Shaping a nanobody against a UPF0102 protein

A leucine near the end of a helix, just past a pair of glutamates, marked this site on C4574_04630, a UPF0102 protein from an unclassified Candidatus Latescibacteria bacterium. The site ran along that helix and across to a nearby strand. Every structure and outcome here reflects a computer's prediction, not an experiment.

The target sequence, possibly one domain of the protein: MADGNAGAGRRGERIAAEYLELAGCAVIGRNVRAGHLEIDLVVRDGPCVAFVEVKLRRGDRFGGALESVHPGQLRRLRQAAGRYLAGAPEARGAREYRFDLVALDLDPAGRGMVLRHLRGIG

The starting nanobody, numbered sequentially along its chain: QVQLQESGGGLVQPGGSLRLSCAASGSILSESSVGWYRQAPGKQRELVAAIPLGNNKAYADSVKGRFTISRDNAKNTVYLQMNSLKPEDTAVYYCTAYDSTLKLQYWGQGTQVTVSS

Predicted starting complex, target first:
């Protein structure tokens, strides 16, 4: 079983997916590969398809980093989204496409988390 | 078919506490993500707290440390304990559940919480 970042990333993606479903989105892709690129989640939010980056942090970390997406990360997400759309009929026909961030800050004691969903980061 | 009914709302002074309850018909909650959302007039509905299937509780930043979500599956009930209430917590609070097997989302009719002197 993967530890550290890989294990935390998959758990964070599962949590984010459940939250997005509870919020009314339909998860239509998980860990979607587009060549050497990967999209954490793809969801349908009404007429919109959103490409979602998930960030999970444990404990008290550096401020500000959780709420930002490095320009290089956003560029790669856009490239991956383009490849995904070329091959995925279930995502075509959306009126708009969007890039989102779901940020999860775990309580060090494991008693809960703070969740932020930043819509339209690109 | 799941039906959700909220109770426990009302008028409270700043700094006070309320406990919201959400009773579900049927025994569906053990297989559902559950949560509380709120909506103030003229604003979009926003997350307050949720318990996904994995029981990893999630909270909005604005309520962290003040609100606690819990559920009692035997009673088919979800709770929201709200402490240290502030005027900006004034809103209609909605209980929601998502059944991932049936792909169905359920909402209650809402209960008003008003924090005012």
């Amino acid at each position: 079983m993967a530890d550290g970042n890989a294990g935390a990333g998959r758990r964070g993606e599962r949590i984010a997916a459940e939250y997005l479903e509870l919020a009314g989105c339909a998860v239509i892709g998980r860990n979607v590969r587009a060549g050497h690129l990967e999209i954490d989640l793809v969801v349908r939010d009404g007429p919109c398809v959103a490409f979602v980056e998930v960030k999970l942090r444990r404990g008290d970390r550096f401020g500000g980093a959780l709420e930002s997406v490095h320009p290089g990360q956003l560029r790669r997400l856009r490239q991956a989204a383009g490849r995904y759309l070329a091959g995925a009929p279930e995502a075509r026909g959306a009126r708009e496409y969007r890039f989102d961030l779901v940020a999860l800050d775990l309580d060090p004691a494991g008693r809960g988390m703070v969740l932020r969903h930043l819509r339209g980061i690109g | 078919q799941v039906q959700l009914q909220e109770s426990g709302g009302g008028l409270v002074q700043p700094g006070g506490s309320l406990r919201l309850s959400c009773a579900a018909s049927g025994s569906i909650l053990s297989e559902s993500s559950v949560g509380w959302y709120r909506q103030a007039p003229g604003k979009q509905r926003e997350l307050v707290a949720a318990i996904p299937l994995g029981n990893n509780k999630a909270y909005a930043d604005s309520v962290k440390g003040r609100f606690t979500i819990s559920r009692d599956n035997a009673k088919n009930t979800v709770y929201l304990q709200m402490n240290s209430l502030k005027p900006e917590d004034t809103a209609v609070y909605y209980c929601t559940a998502y059944d991932s097997t049936l792909k169905l989302q359920y909402w209650g009719q809402g209960t008003q919480v008003t924090v005012s002197s």

The nanobody's CDR3 lay against the target's Glu21 and Leu22, while CDR2 reached from Ile15 and Glu18 to the strand carrying Met113 and Leu115. Each variant was made from the baseline, the best design so far, and all mutations were in the nanobody.

The first variant combined N56D and K57M in CDR2. Asn56 had rested on the target's Ile15, and Lys57 had hydrogen-bonded to Met113, backbone to backbone. Predicted binding improved, and both mutations entered the baseline. Asp56 formed salt bridges with the target's Arg11 and Arg14 and touched Ile15 and Met113, while Met57 kept the backbone bond. Adding an acid and removing a base plausibly suited this arginine-rich corner.

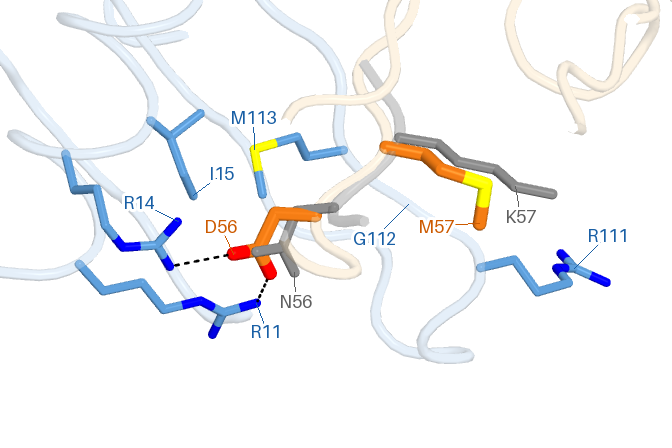
N56D and K57M near Arg11, Arg14, Ile15 and Met113, with old side chains in gray, new ones in orange and target residues in blue. In every panel, a dashed line is a polar contact in that particular model; the discussion ignores those that don't recur across predictions.

Next came G35N in CDR1 and S100P in CDR3. Gly35 had only grazed the target's Leu22, as Ser100 had Glu21. Modelled binding was judged far worse, and no reliable pose emerged. A side chain might not have fitted where glycine sat, or proline might have distorted the loop.

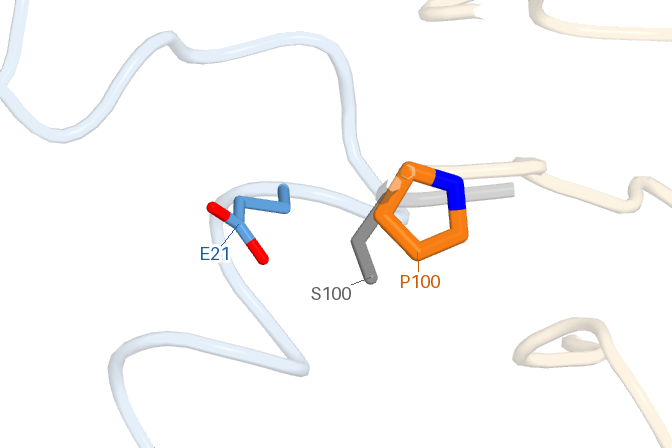
S100P near the target's Glu21, overlaid on the earlier pose.

P52R and Y98F changed a CDR2 proline lying against the target's Glu18 and a CDR3 tyrosine lying against Glu21 and Leu22. This variant was predicted to bind far more loosely, with no dependable placement. Arginine might seem a natural partner for Glu18, but it is much bigger than proline and may have crowded the interface.

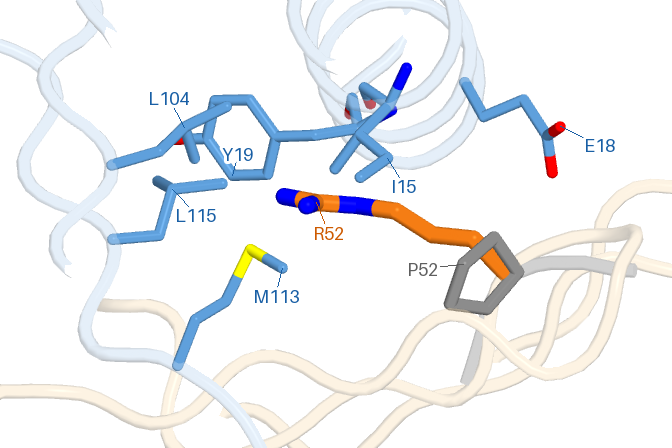
P52R among the target's Ile15, Glu18, Tyr19 and Met113, overlaid on the earlier pose.

Y59K was paired with A97V. Tyr59 in CDR2 had made backbone hydrogen bonds to the target's Met113 and Leu115, and Ala97 in CDR3 had brushed Leu22. The result was a large loss of predicted affinity and an uncertain pose. Lysine has the same backbone groups as tyrosine, so the trouble may have been the missing ring, the new charge or valine's extra bulk.

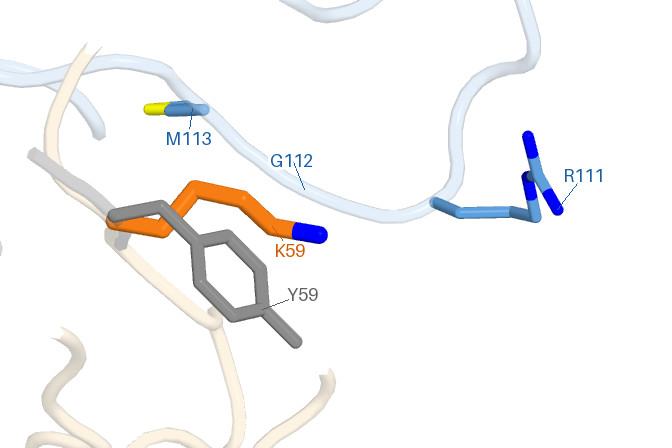
Y59K with the target's Arg111, Gly112 and Met113.

G35P and L53M altered the glycine beside the target's Leu22 and a CDR2 leucine whose backbone bonded to Glu18. Against the baseline, this pair was expected to bind far worse, and it had no convincing pose. Methionine could in principle have kept that bond, so the likelier culprit was proline, which fits poorly within a strand.

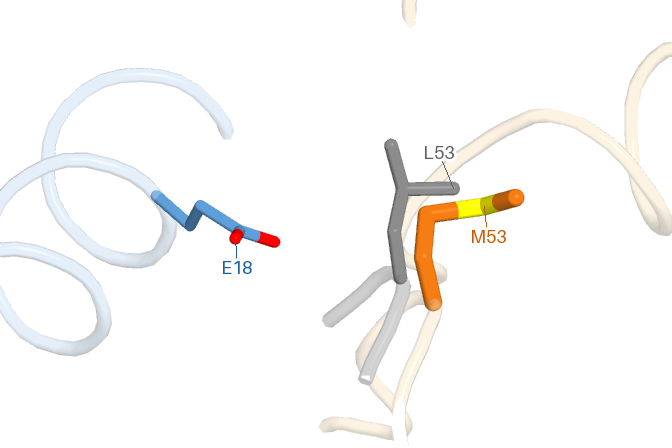
L53M beside the target's Glu18, overlaid on the earlier pose.

G35F and Y98R put a ring at the same glycine and a positive charge in place of the tyrosine covering the target's Glu21 and Leu22. Predicted binding deteriorated sharply, and the complex could not be modelled with confidence. Phenylalanine may have been too large, while arginine would have given up an aromatic surface against the leucine.

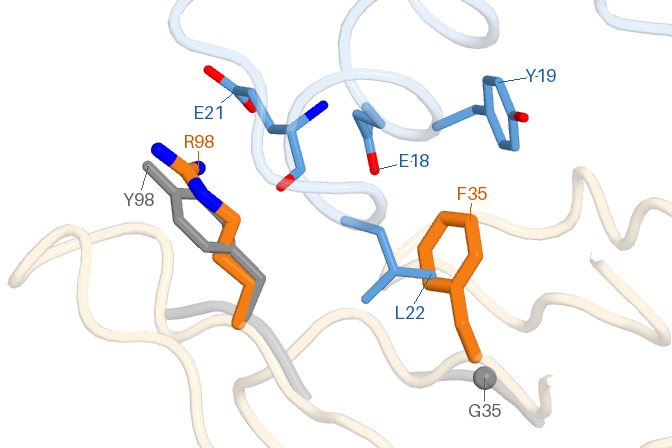
Y98R and G35F near the target's Glu18, Glu21 and Leu22, overlaid on the earlier pose.

G35K came with D56N, which reverted the aspartate paired with the target's Arg11 and Arg14. Gly35 still lay at the edge of Leu22. Computed binding was judged much worse, again without a trustworthy pose. Asparagine would have surrendered the salt bridges, but the starting design had docked with Asn56, which cast more suspicion on Lys35.

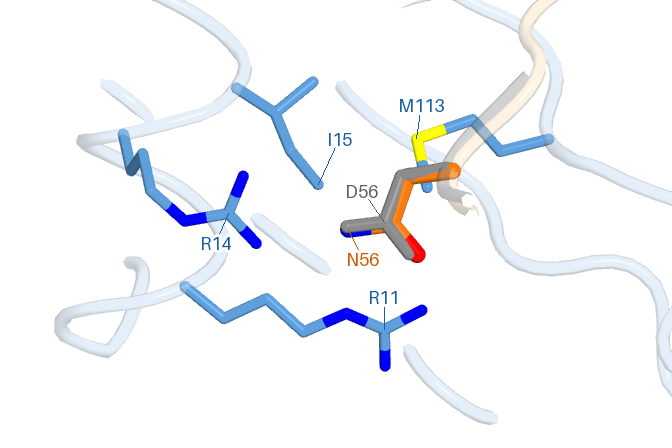
D56N near the target's Arg11, Arg14, Ile15 and Met113, overlaid on the earlier pose.

S33I was tried with Y98F. Ser33 in CDR1 had hydrogen-bonded to the target's Glu18, and Tyr98 had covered Glu21 and Leu22. The variant was predicted to bind more tightly and became the baseline. Ile33 nestled against Glu18 and Leu22, and Phe98 kept the tyrosine's contacts. Elsewhere, the nanobody's Leu53 settled against Glu18 and its Lys103 formed a salt bridge with Glu21. More nonpolar cover around Leu22 apparently outweighed the lost hydrogen bond. Phe98's presence here also pointed to Arg52 as the earlier problem.

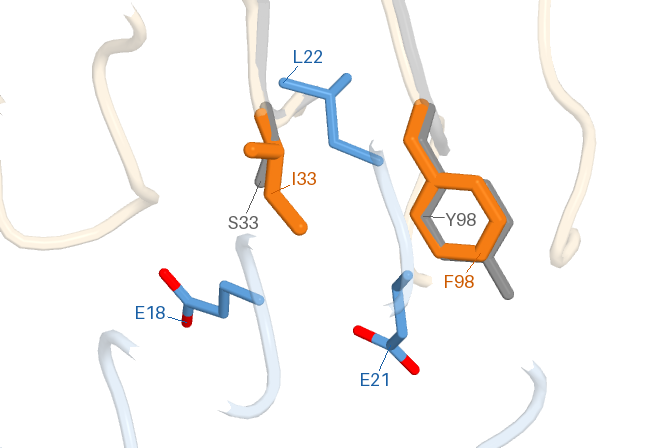
S33I and Y98F with the target's Glu18, Glu21 and Leu22.

Y59W and T96A enlarged the tyrosine paired with the target's strand and shrank a CDR3 threonine resting on Leu22. Predicted affinity fell steeply, leaving no credible pose. Tryptophan may not have fitted the tyrosine's space, and alanine may have left a gap beside the leucine.

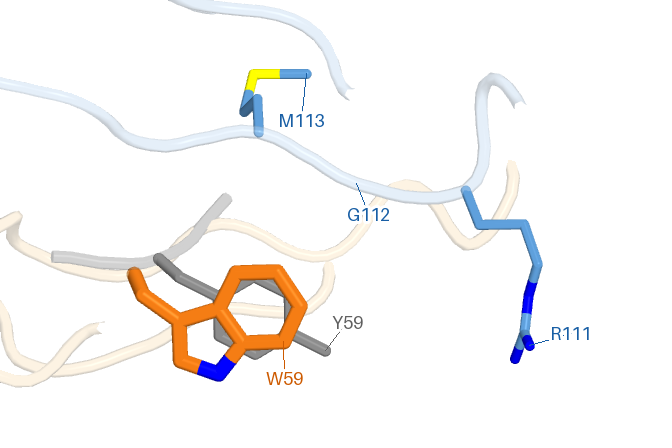
Y59W with the target's Arg111, Gly112 and Met113.

G35Q and T96S both lay by the target's Leu22, which the glycine had skimmed and the threonine had pressed against. Compared with the baseline, the variant was expected to bind far worse, and its placement was unresolved. Serine lacks threonine's methyl group, but the broader pattern implicated position 35. Small, large, polar and nonpolar replacements had all fared badly there, though always alongside another mutation.

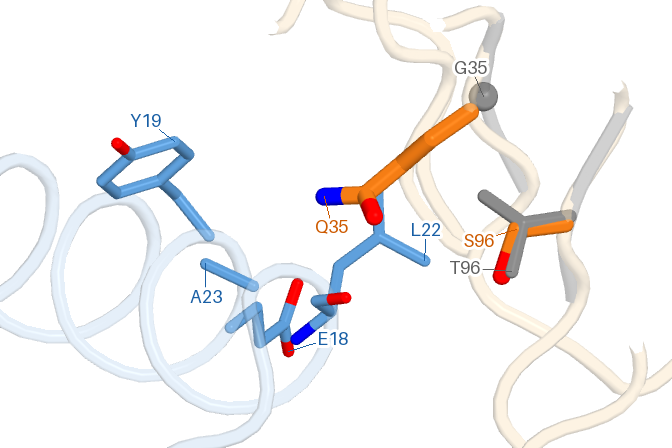
G35Q and T96S near the target's Tyr19, Leu22 and Ala23, overlaid on the earlier pose.

I33L and Y59E changed the isoleucine on the target's Glu18 and Leu22 and the tyrosine bonded to Met113 and Leu115. Modelled binding deteriorated greatly. Yet Leu33 kept the same partners, and Glu59 kept the backbone bonds while also touching Val114. The nanobody's Tyr37 and Asp61 gained hydrogen bonds to the backbones of Leu22 and Leu115, respectively. However, its Leu53, Ala58 and Thr96 lost their packing against Glu18, Leu115 and Leu22, in that order. The extra hydrogen bonds seemingly could not offset a looser fit.

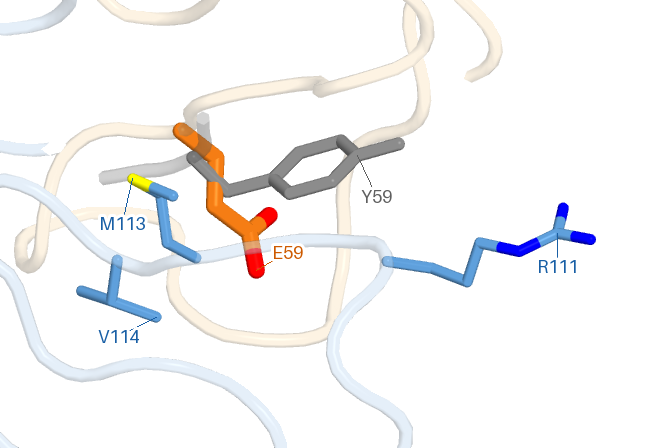
Y59E with the target's Arg111, Met113 and Val114.

V34L and Y59R replaced a CDR1 valine at the fringe of the target's Leu22 and the same strand-pairing tyrosine. Predicted binding was judged far worse. Leu34 remained marginal, while Arg59 kept the backbone bonds and added a salt bridge to the target's Asp107. These contacts did not explain the drop. Every variant lacking Tyr59 had suffered, so its side chain may have supported the local structure.

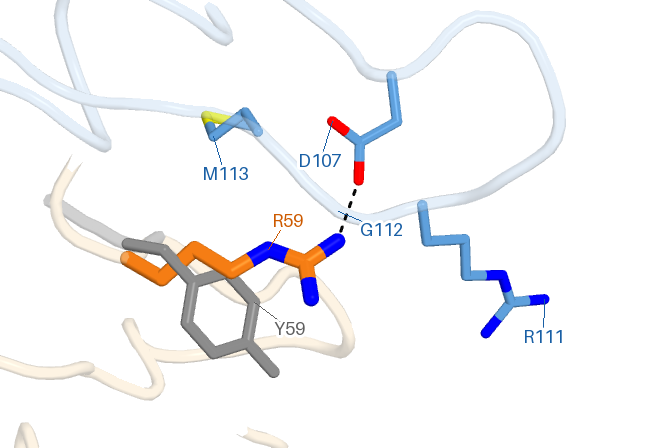
Y59R with the target's Asp107, Arg111 and Met113.

A58L and S100R enlarged a CDR2 alanine touching the target's Leu115 and a serine that by then had no consistent partner. The variant was predicted to bind more tightly, and both mutations were carried forward. Leu58 lay against Ile15 and Met113, plausibly filling nonpolar space between helix and strand. Arg100 formed salt bridges with Glu18 and Glu21, although it sat near the target's like-charged Arg30, and the nanobody's Lys103 lost its bridge to Glu21.

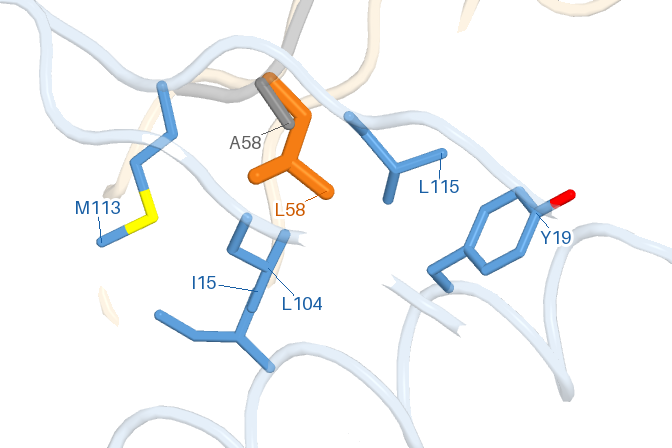
A58L among the target's Ile15, Tyr19, Leu104, Met113 and Leu115.

L53Y and D56E followed. Leu53 had leaned on the target's Glu18 and bonded to it through its backbone, while Asp56 had paired with Arg11 and touched Ile15 and Met113. Predicted affinity was about level, so the baseline stayed. Tyr53 kept the bond but not the packing. Glu56 reached both Arg11 and Arg14 and stayed on Ile15, but left Met113. Gains and losses may have cancelled.

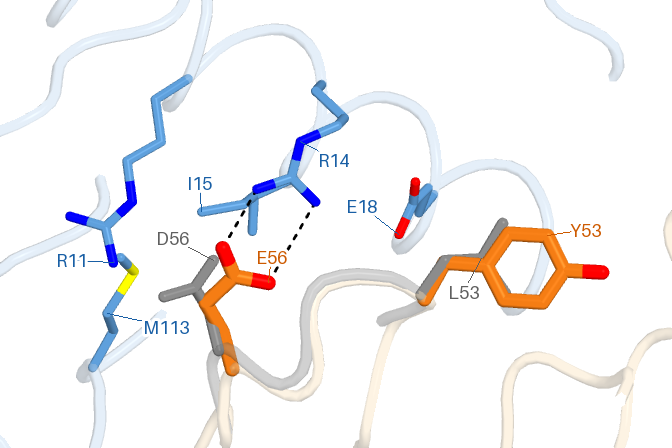
D56E and L53Y with the target's Arg11, Arg14, Ile15 and Glu18.

R100P and Q105S replaced the arginine bridging the target's Glu18 and Glu21 and a CDR3 glutamine bonded to Leu22's backbone. The variant was expected to bind about as well as the baseline, which was retained. Neither new residue held a lasting contact, but the nanobody's Lys103 regained Glu21, perhaps compensating. This hinted that Leu58 had mattered more than Arg100, and that Asn35 had been the problem in the earlier S100P variant.

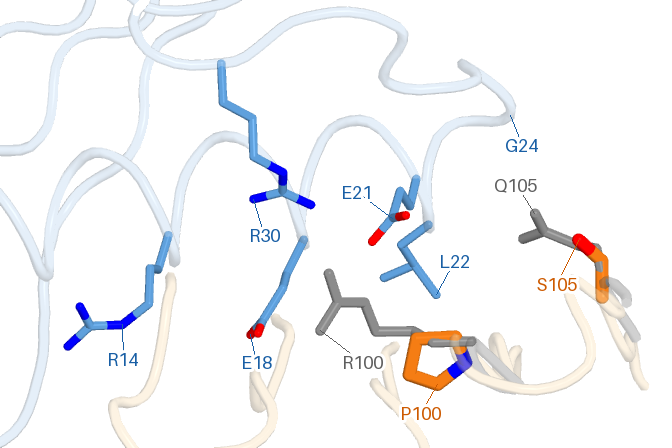
R100P and Q105S near the target's Glu18, Glu21, Leu22 and Arg30.

M57P and T96E changed the methionine whose backbone bonded to the target's Met113 and the threonine on Leu22. Predicted binding deteriorated severely, with no secure pose. Proline cannot donate a backbone hydrogen bond and could have disrupted the strand pairing, while glutamate would have put a charge against the leucine. Either might have been enough.

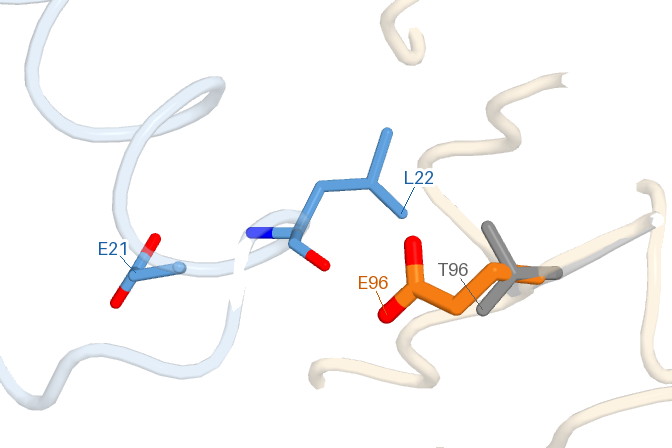
T96E near the target's Glu21 and Leu22, overlaid on the earlier pose.

P52T and L53I altered neighbors that both touched the target's Glu18. Modelled binding was judged equivalent, and neither was kept. Both new residues still touched Glu18, and Ile53 preserved the backbone bond. The nanobody's Met57 gained contact with Arg111 and Gly112, and its Leu58 with Leu115, while Arg100 lost its bridge to Glu18. Replacements of similar size seemed to be tolerated here.

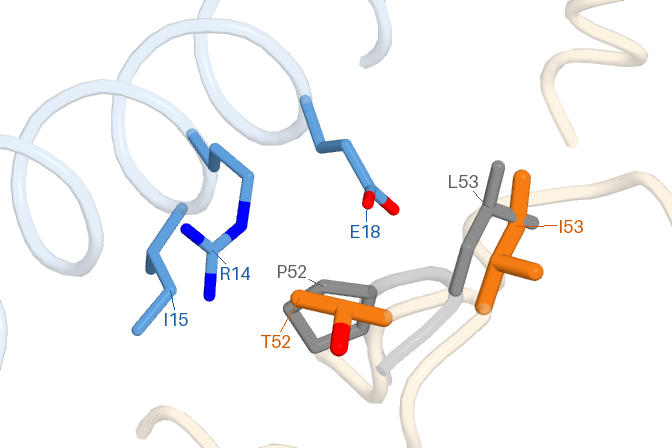
P52T and L53I with the target's Arg14, Ile15 and Glu18.

K103R and Q105H changed a CDR3 lysine that now scarcely reached the target's Glu21 and the glutamine bonded to Leu22's backbone. The prediction put this variant on par with the baseline, which stood. Arg103 formed a salt bridge with Glu21, and His105 kept the hydrogen bond while also resting on Leu22. The added contacts brought no clear benefit, perhaps because other residues already engaged both partners.

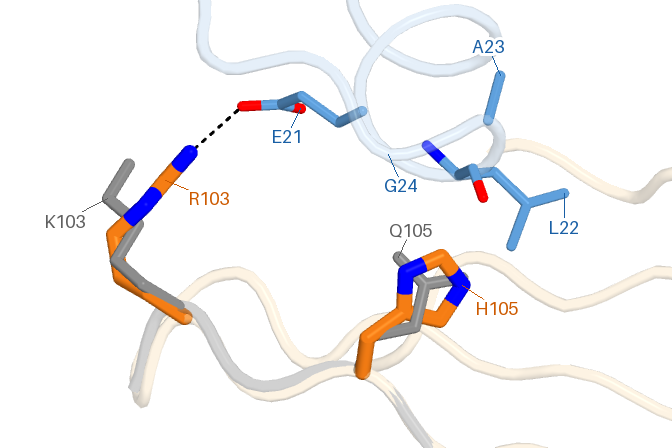
Q105H and K103R with the target's Glu21, Leu22 and Ala23.

The best design overall was therefore the A58L and S100R variant, which also carried S33I, N56D, K57M and Y98F. It had a confidently modelled interface and was predicted to bind far better than the starting nanobody.

Its sequence: QVQLQESGGGLVQPGGSLRLSCAASGSILSESIVGWYRQAPGKQRELVAAIPLGNDMLYADSVKGRFTISRDNAKNTVYLQMNSLKPEDTAVYYCTAFDRTLKLQYWGQGTQVTVSS

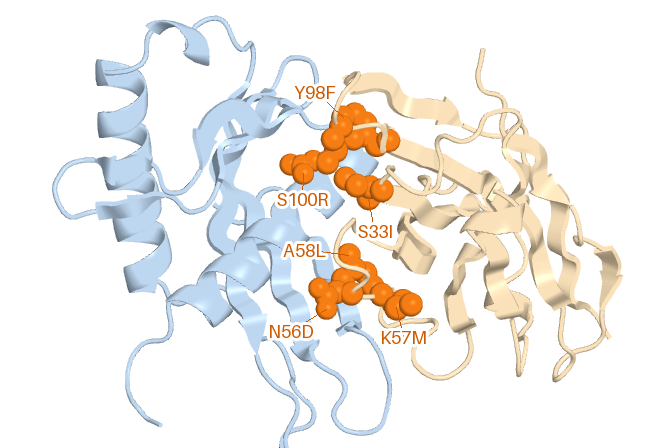
The final complex, with the target in pale blue, the nanobody in pale orange and side chains that differ from the start as orange spheres.

On the target's helix, the predictions favored close, largely nonpolar packing around Leu22, supplied by the nanobody's Ile33, Tyr37, Thr96 and Phe98. They favored a hydrophobic side chain such as leucine at 58, against Ile15 and Met113, and an acid of either length at 56, facing Arg11. On the target's strand, the favored design paired the backbones of Met57 and Tyr59 with Met113 and Leu115, while its framework Asp61 met Arg116. A basic residue at 100 or 103 suited Glu21, but further salt bridges there brought no clear gain. Positions 53, 100 and 105 accepted varied side chains.

Because mutations always came in pairs, these remained inferences about single positions. The predictions argued against replacing Gly35, Tyr59 or Thr96, against a large side chain at 52 and against proline at 57. They favored keeping the snug fit and the strand pairing intact, then adding nonpolar contact where there was room.